# Designing a nanobody against an ANTAR domain-containing protein

The target is an ANTAR domain-containing protein from an Actinomycetota bacterium.

Target sequence: MKSTHDDPTLPEDHDEIKREELEALEREVDGLKTALGTRTLIGKAIGLIIEREGVNETEAFEMLKTMSQHTNVRLRDVAARLAQEAQPAGKQEPEAPPP

Starting nanobody, numbered sequentially along the chain: QVQLQESGGGLVQAGDSLRLSCAASGRIFDYAPMGWFRQAPGKEREFVAGIYYTGRNTHYADFVKGRFTISRDNVKNTVYLQMNSLKPEDTAVYYCAAILLHLGLGREENYDYWGQGTQVTVSS

Modelled complex:
Amino acid sequence: MKSTHDDPTLPEDHDEIKREELEALEREVDGLKTALGTRTLIGKAIGLIIEREGVNETEAFEMLKTMSQHTNVRLRDVAARLAQEAQPAGKQEPEAPPP
Amino acid sequence: QVQLQESGGGLVQAGDSLRLSCAASGRIFDYAPMGWFRQAPGKEREFVAGIYYTGRNTHYADFVKGRFTISRDNVKNTVYLQMNSLKPEDTAVYYCAAILLHLGLGREENYDYWGQGTQVTVSS
């Protein structure tokens, strides 16, 4: 008596399904980390533009997009460049509470 | 291409005033910070003044001491340097420059486009 070995209910098939699910979750987590990092950089760049130009958030975002368009550099890369500029080497949390 | 052209330099007496202009062509002026630098004979080029696109915030080198005012006209795509109470030590070639991907006004390496310069000579 000889059966097929392709039964998907075997324990080894369950382990493969769990491994595929783990790999998919790992990819999703990596994607979320990347998206969070990009959002953080864009937020920092917007804040810097607001400070330097004296504009509102909407105007600052338009300025950031225009910089990206004119240089043909991705928005996140422009934002990263500007955010890096605001962080002096060895900078600590310098917040002093107001009196 | 982006081009910056300075004008308004010349020979003046100590205590006189002079206004430099920098005309920009191309699309650089959309949101670009701008600055003025100068280079005296035998010296390194140094920052004079910088201005953000809206014109609301400016930065000046310490030696300016309120004598110079930077401004811009975004309709004409022109940046100005009003120089008052000129001294012989202000004698230099003055350069206009523009920033493409930075926000720091005082660092020469942040400026991507440069004009050819205009000579300012202040005699005693």

Every structure and binding change here is a computer prediction, and none has been measured.

## CDR2 and the target loop

Problem 1. Is N57Y harmful or helpful to the complex?

Solution. Neither; it is predicted to be roughly neutral. Binder Asn57 hydrogen-bonds to the backbone of target Arg52, whereas tyrosine rests against Arg52, Glu53 and Gly54. Binder Tyr31 and His59 also gain contacts. The added packing may merely offset the lost bond, and the starting design remains the incumbent, our best so far.

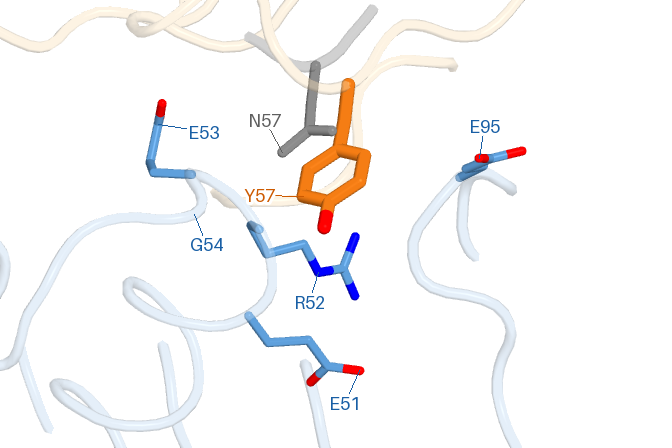
N57Y near target Arg52, Glu53 and Gly54, with the old side chain gray, the new one orange and target residues blue. These views use one predicted model apiece and draw its polar contacts as dashes; some don't hold up in repeat predictions, and the text doesn't count them.

Problem 2. Does R56S help or hurt?

Solution. It helps in the model. Binder Arg56 lies against target Gly54 and bonds to its backbone; serine bonds to the backbone of Glu53 instead. Binder Leu103 loses contact with target Arg52. Perhaps a long, flexible cation is costly to hold at this loop. R56S joins the incumbent.

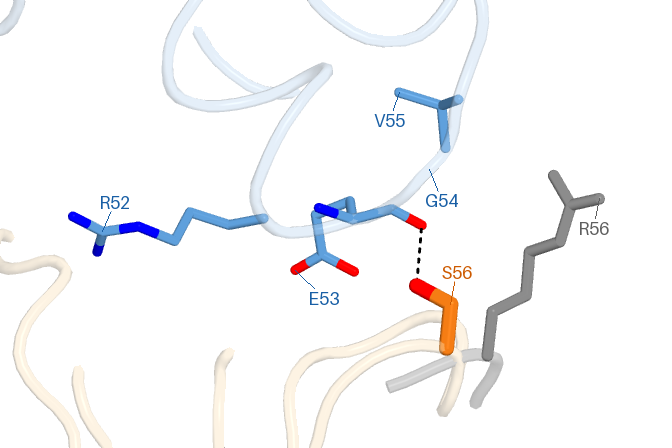
R56S beside target Glu53 and Gly54.

## CDR3 and target Glu85

Problem 3. Give a verdict on H102N: tighter, looser, or the same binding?

Solution. Looser, by prediction. Binder His102 packs against target Arg81 and Glu85 and hydrogen-bonds to Glu85. Asparagine keeps that bond but leaves Arg81. The pose shifts, and the backbones of binder Leu103 and Gly104 lose their bonds to Glu85. In this arrangement, the ring may help position its neighbors.

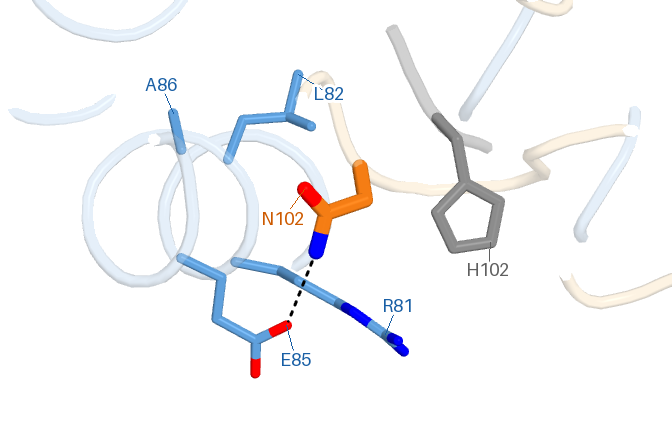
H102N beside target Arg81 and Glu85.

Problem 4. Is N110K harmful or helpful?

Solution. Harmful, the model says. Binder Asn110 only grazes target Glu85, and lysine finds no lasting partner. A nearby acid does not guarantee a salt bridge, though such sparse contacts leave the decline unexplained.

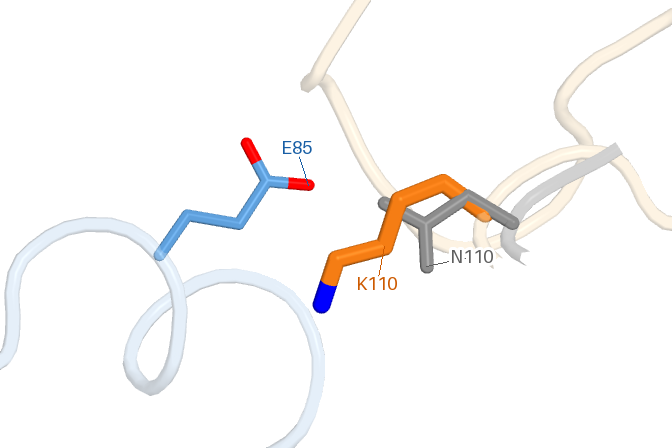
N110K and target Glu85.

## Around target Glu53 and His70

Problem 5. Do D30N and Y53M together help or hurt?

Solution. They hurt badly in the prediction. In the incumbent, binder Asp30 touches target His70, and the backbone of binder Tyr53 bonds to target Glu53. The variant cannot be placed reliably, so we have no new contacts to read and cannot apportion blame.

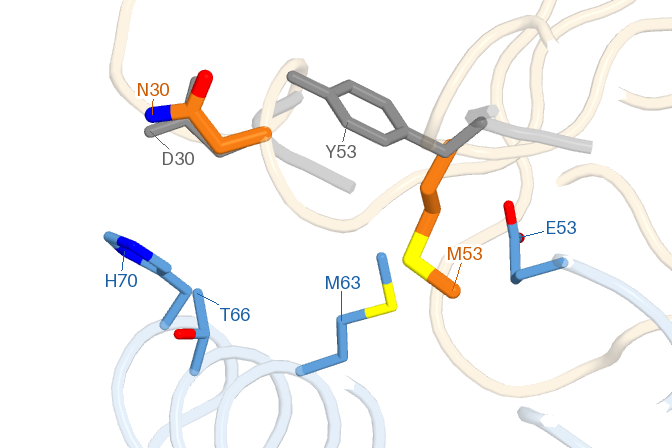
D30N and Y53M with target Glu53, Met63, Thr66 and His70.

Problem 6. With Y53N and T54K, is binding tighter, looser, or the same?

Solution. Much looser, as modelled. Both binder positions keep their backbone bonds to target Glu53, and binder Gly55 adds one. But Thr54's hydroxyl bonded to both the side chain and backbone of Glu53, while lysine lies against target Val55 and Met63 instead. Binder Tyr52 and Ser56 also lose hydrogen bonds. Disruption of this network is a plausible cause, although neither substitution is tested alone.

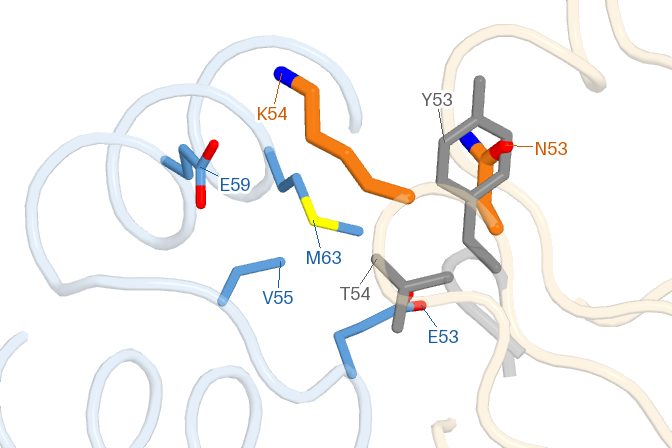
Y53N and T54K near target Glu53, Val55 and Met63.

Problem 7. Is the pair S56F and I99Q harmful or helpful?

Solution. Helpful, according to the prediction. Binder Phe56 trades serine's hydrogen bond for packing against target Glu53 and Gly54. Position 99 has no consistent target contact before or after.

The pose also changes. Binder His102 leaves target Glu85, packs against Ile49, and bonds to Glu53 and, through its own backbone, to Arg52. Binder Leu101 leaves target Thr71. This reseating of CDR3 may explain the gain, but we cannot credit either substitution separately. Both enter the incumbent.

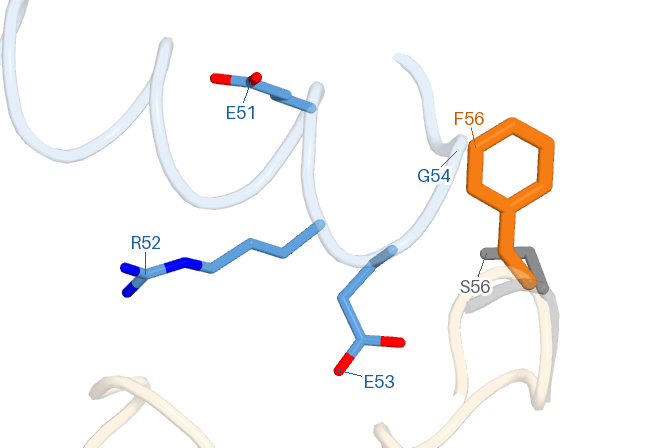
S56F beside target Glu53 and Gly54.

Problem 8. Does T54S help or hurt?

Solution. It is predicted to hurt. Binder Ser54 retains every kind of contact threonine makes with target Glu53, yet the pose shifts. The contacts do not explain the loss; threonine's methyl group might help hold the hydroxyl and loop in place.

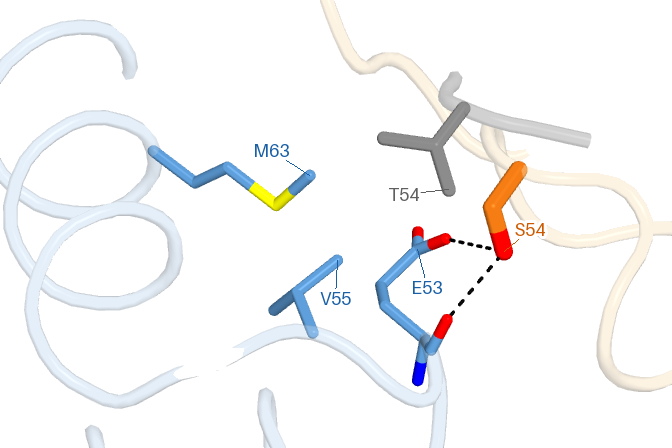
T54S with target Glu53, Val55 and Met63.

## The helical face and target Arg52

Problem 9. What is the verdict on L103Y: tighter, looser, or the same?

Solution. About the same in the model. At binder position 103, both leucine and tyrosine pack against target Arg81, Leu82 and Glu85. The site apparently has room for a ring without rewarding it. The incumbent keeps leucine.

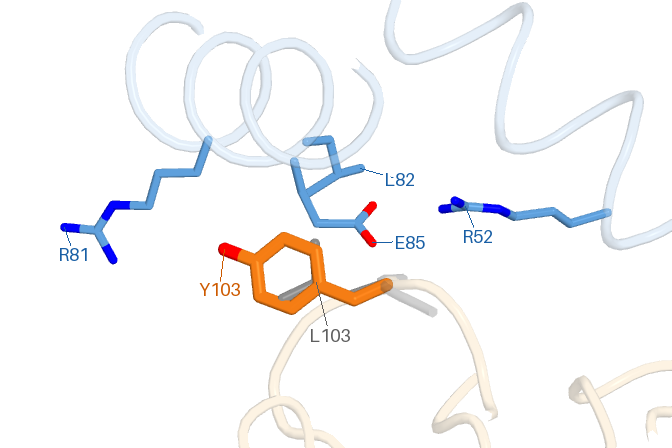
L103Y against target Arg81, Leu82 and Glu85.

Problem 10. Are Y52F and L103V together harmful or helpful?

Solution. Harmful, as computed. Binder Phe52 still packs against target Arg52 and Glu53 but lacks the hydroxyl that bonded to Arg52. Binder Val103 leaves target Arg81, Leu82 and Glu85 and just brushes Arg52. The pose moves, bringing binder His59 against target Glu93 and Pro94. Either the missing bond or the shorter side chain could be responsible.

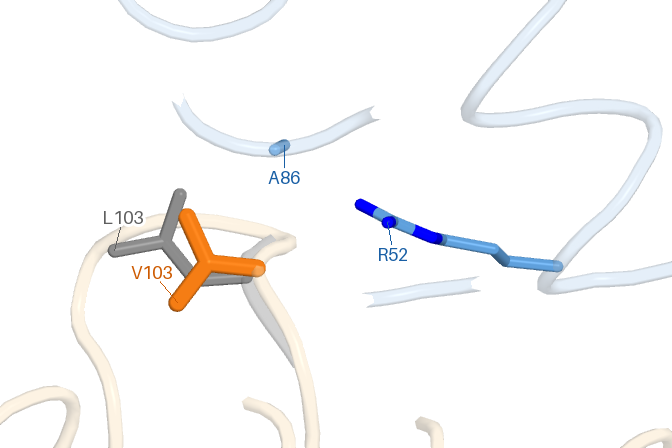
L103V near target Arg52 and Ala86, with the old binder laid onto the new pose.

Problem 11. Does Y31A help or hurt?

Solution. It hurts, by prediction. Binder Tyr31 covers target Met63 and Thr66, while alanine reaches only Met63. Binder Arg27 gains contact with target His70, and binder Tyr53 with Met63, but these apparently cannot replace the ring's broad surface.

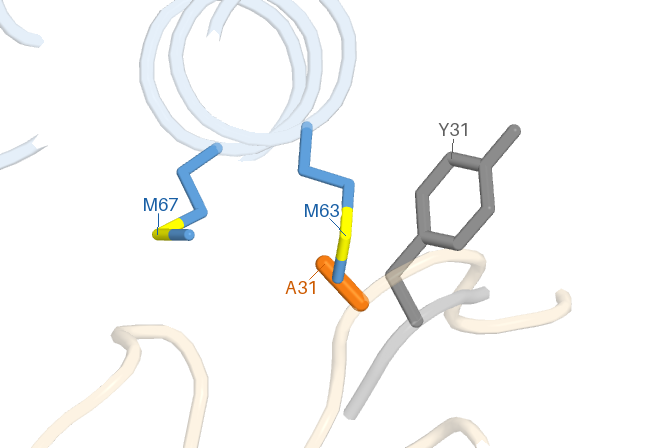
Y31A near target Met63 and Met67, with the old binder laid onto the new pose.

Problem 12. Does Y52N make binding tighter, looser, or the same?

Solution. Looser in the model. Binder Tyr52 both packs against target Arg52 and bonds to it. Asparagine keeps contact with Glu53 and bonds to Arg52's backbone, but no longer packs against Arg52. As the pose shifts, binder Asn57 loses its bond to the backbone of target Glu51, and binder His102 leaves target Ile49. A small polar group seems a poor replacement for ring and hydroxyl together.

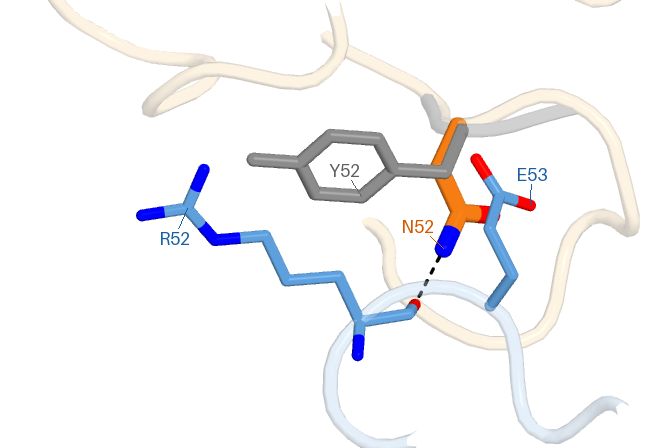
Y52N beside target Arg52 and Glu53.

## CDR3 and its neighboring loops

Problem 13. On the present incumbent, is H102N harmful or helpful?

Solution. Helpful, the model now says. Asparagine keeps binder His102's packing against target Ile49 and Met67, its backbone bond to Arg52 and its bond to Glu53. It gives up packing against Glu53, and binder Leu101 leaves target Val78.

No added contact explains the gain, though a compact amide may fit this site more comfortably. In trial 3, where the same substitution hurt, the position faced target Arg81 and Glu85. A substitution's value can evidently change when its loop moves. H102N joins the incumbent.

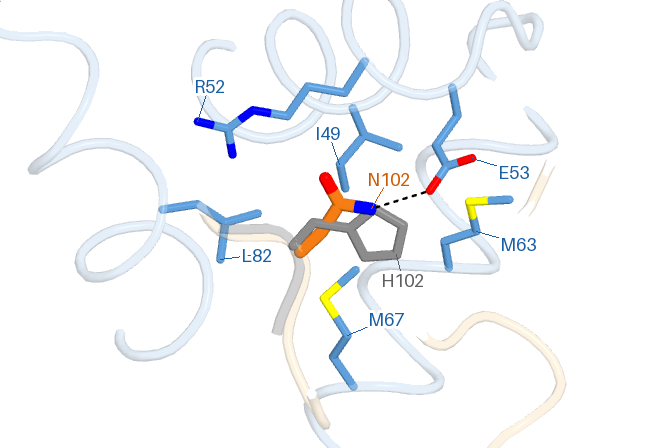
H102N among target Ile49, Arg52, Glu53 and Met67.

Problem 14. Do Y52K and L100E together help or hurt?

Solution. They are predicted to hurt greatly. Binder Tyr52 held target Arg52 and Glu53, and binder Leu100 rested on target Thr71. No trustworthy arrangement emerges for the variant. Lysine might repel Arg52, and glutamate might be costly to bury, but we cannot separate these possibilities.

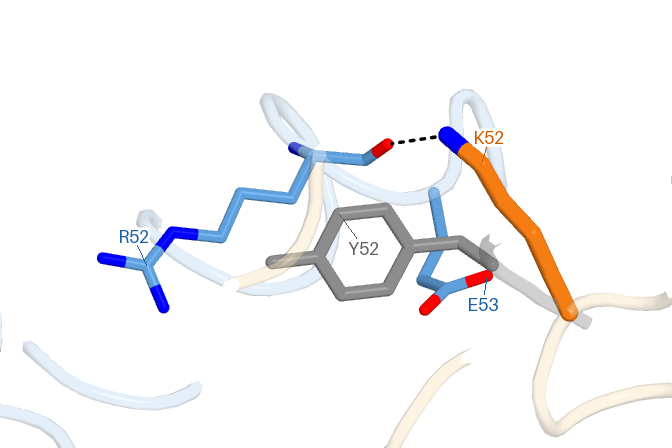
Y52K with target Arg52 and Glu53.

Problem 15. Give a verdict on N102V with L103N: tighter, looser, or the same?

Solution. Far looser, as modelled. Binder Val102 keeps the backbone bond to target Arg52 and packs against Arg52 and Met67, but loses Ile49 and the bond to Glu53. Binder Asn103 retains only target Glu85, losing Arg81 and Leu82. Reversing the polar and nonpolar positions probably mismatches both sites, though their separate costs are unknown.

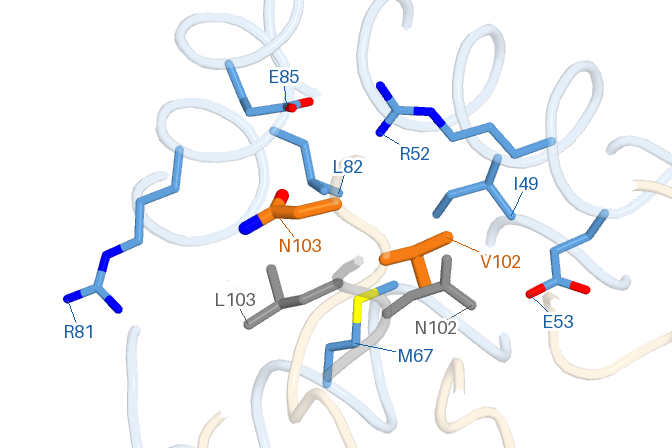
N102V and L103N with target Ile49, Arg52, Glu53, Met67, Arg81, Leu82 and Glu85.

Problem 16. Is N110P harmful or helpful?

Solution. Very harmful in the prediction. In this incumbent, binder Asn110 bonds to target Arg81 and Glu85, whereas proline only skims Gln92. The pose shifts: binder Leu100 loses target Thr71, and binder Asn102 loses target Ile49 and Arg52, despite new contacts from binder Asp30 and Tyr31. Proline lacks the amide side chain and constrains the backbone. Since lysine also hurt when this position had little contact, asparagine may support the loop's shape too.

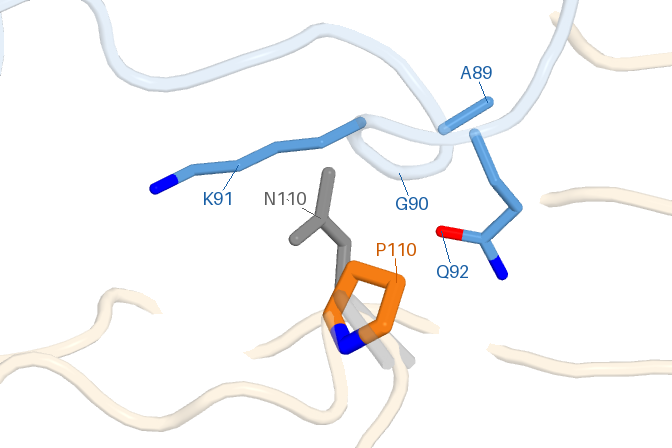
N110P near target Gln92, with the old binder laid onto the new pose.

Problem 17. Do I28M and F56V together help or hurt?

Solution. Neither, according to the model. Binder Met28 touches target His70 just as isoleucine does. Binder Val56 has only faint contact with target Glu53, where phenylalanine covered Glu53 and Gly54. The pose shifts, and binder Asn110 loses its bond to target Glu85. The ring at 56 seems dispensable here, unless Met28 compensates. The incumbent stands.

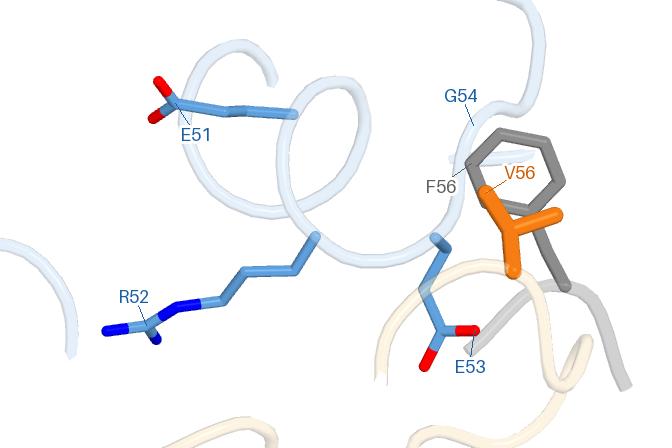
F56V beside target Glu53 and Gly54.

Problem 18. With F56L and L103I, is binding tighter, looser, or the same?

Solution. Looser, by prediction. Binder Leu56 only grazes target Glu53 and Gly54. Binder Ile103 keeps target Leu82 and Glu85 but misses Arg81, while binder Gly104 and Asn110 lose their bonds to Glu85. Since the previous trial tolerated reduced contact at 56, suspicion falls on isoleucine's branching near the backbone, but the pair cannot prove it.

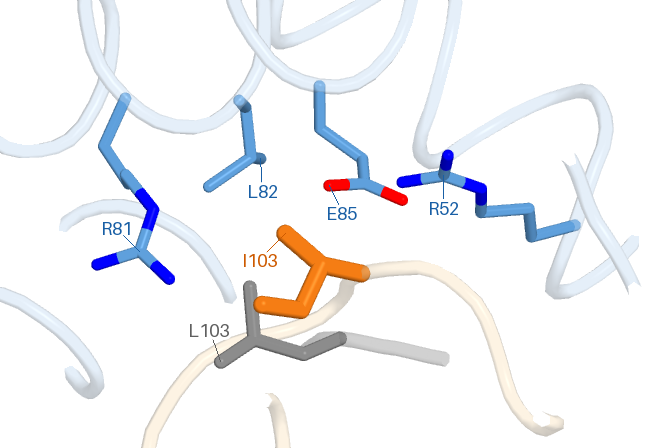
L103I with target Arg52, Arg81, Leu82 and Glu85.

## What the target wants

The best design is the incumbent from trial 13, carrying R56F (by way of serine), I99Q and H102N. It is predicted to bind far better than the starting nanobody, with a confidently modelled interface.

Final sequence: QVQLQESGGGLVQAGDSLRLSCAASGRIFDYAPMGWFRQAPGKEREFVAGIYYTGFNTHYADFVKGRFTISRDNVKNTVYLQMNSLKPEDTAVYYCAAQLLNLGLGREENYDYWGQGTQVTVSS

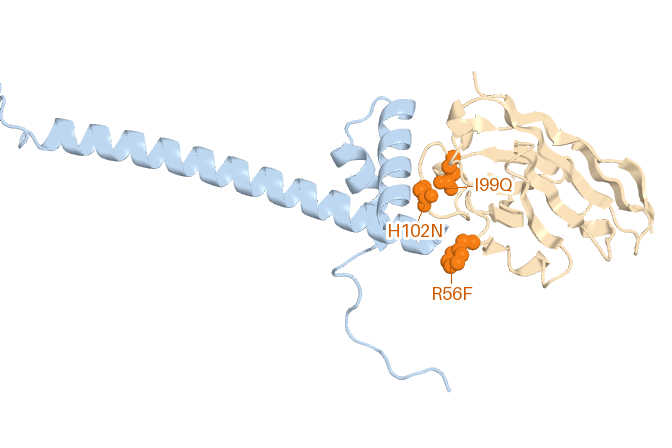
The final complex, with the target pale blue, the binder pale orange and side chains that differ from the start as orange spheres.

Around target Arg52 and Glu53, the predictions favor hydrogen bonds supported by packing: tyrosine at binder position 52, threonine at 54 and, once CDR3 is reseated, asparagine at 102. Binder Tyr53 contributes through its backbone, and Asn57 bonds to the target's backbone. Position 56 appears more permissive, although serine is preferred to arginine.

Along the helices, they favor substantial packing side chains. Binder Tyr31 covers target Met63 and Thr66, while leucine or tyrosine at 103 spans target Arg81, Leu82 and Glu85. Binder Ile28, Leu100 and Leu101 add nonpolar contact, though none is tested alone. Binder Asn110 and the backbone of Gly104 secure target Glu85, with Asn110 also bonding to Arg81.

The predictions argue against shrinking binder positions 31, 52 or 54, and against lysine or proline at 110. Evidence from paired substitutions also cautions against replacing Tyr53, placing charges at 52, 54 or 100, and using valine at 102 or valine, isoleucine or asparagine at 103.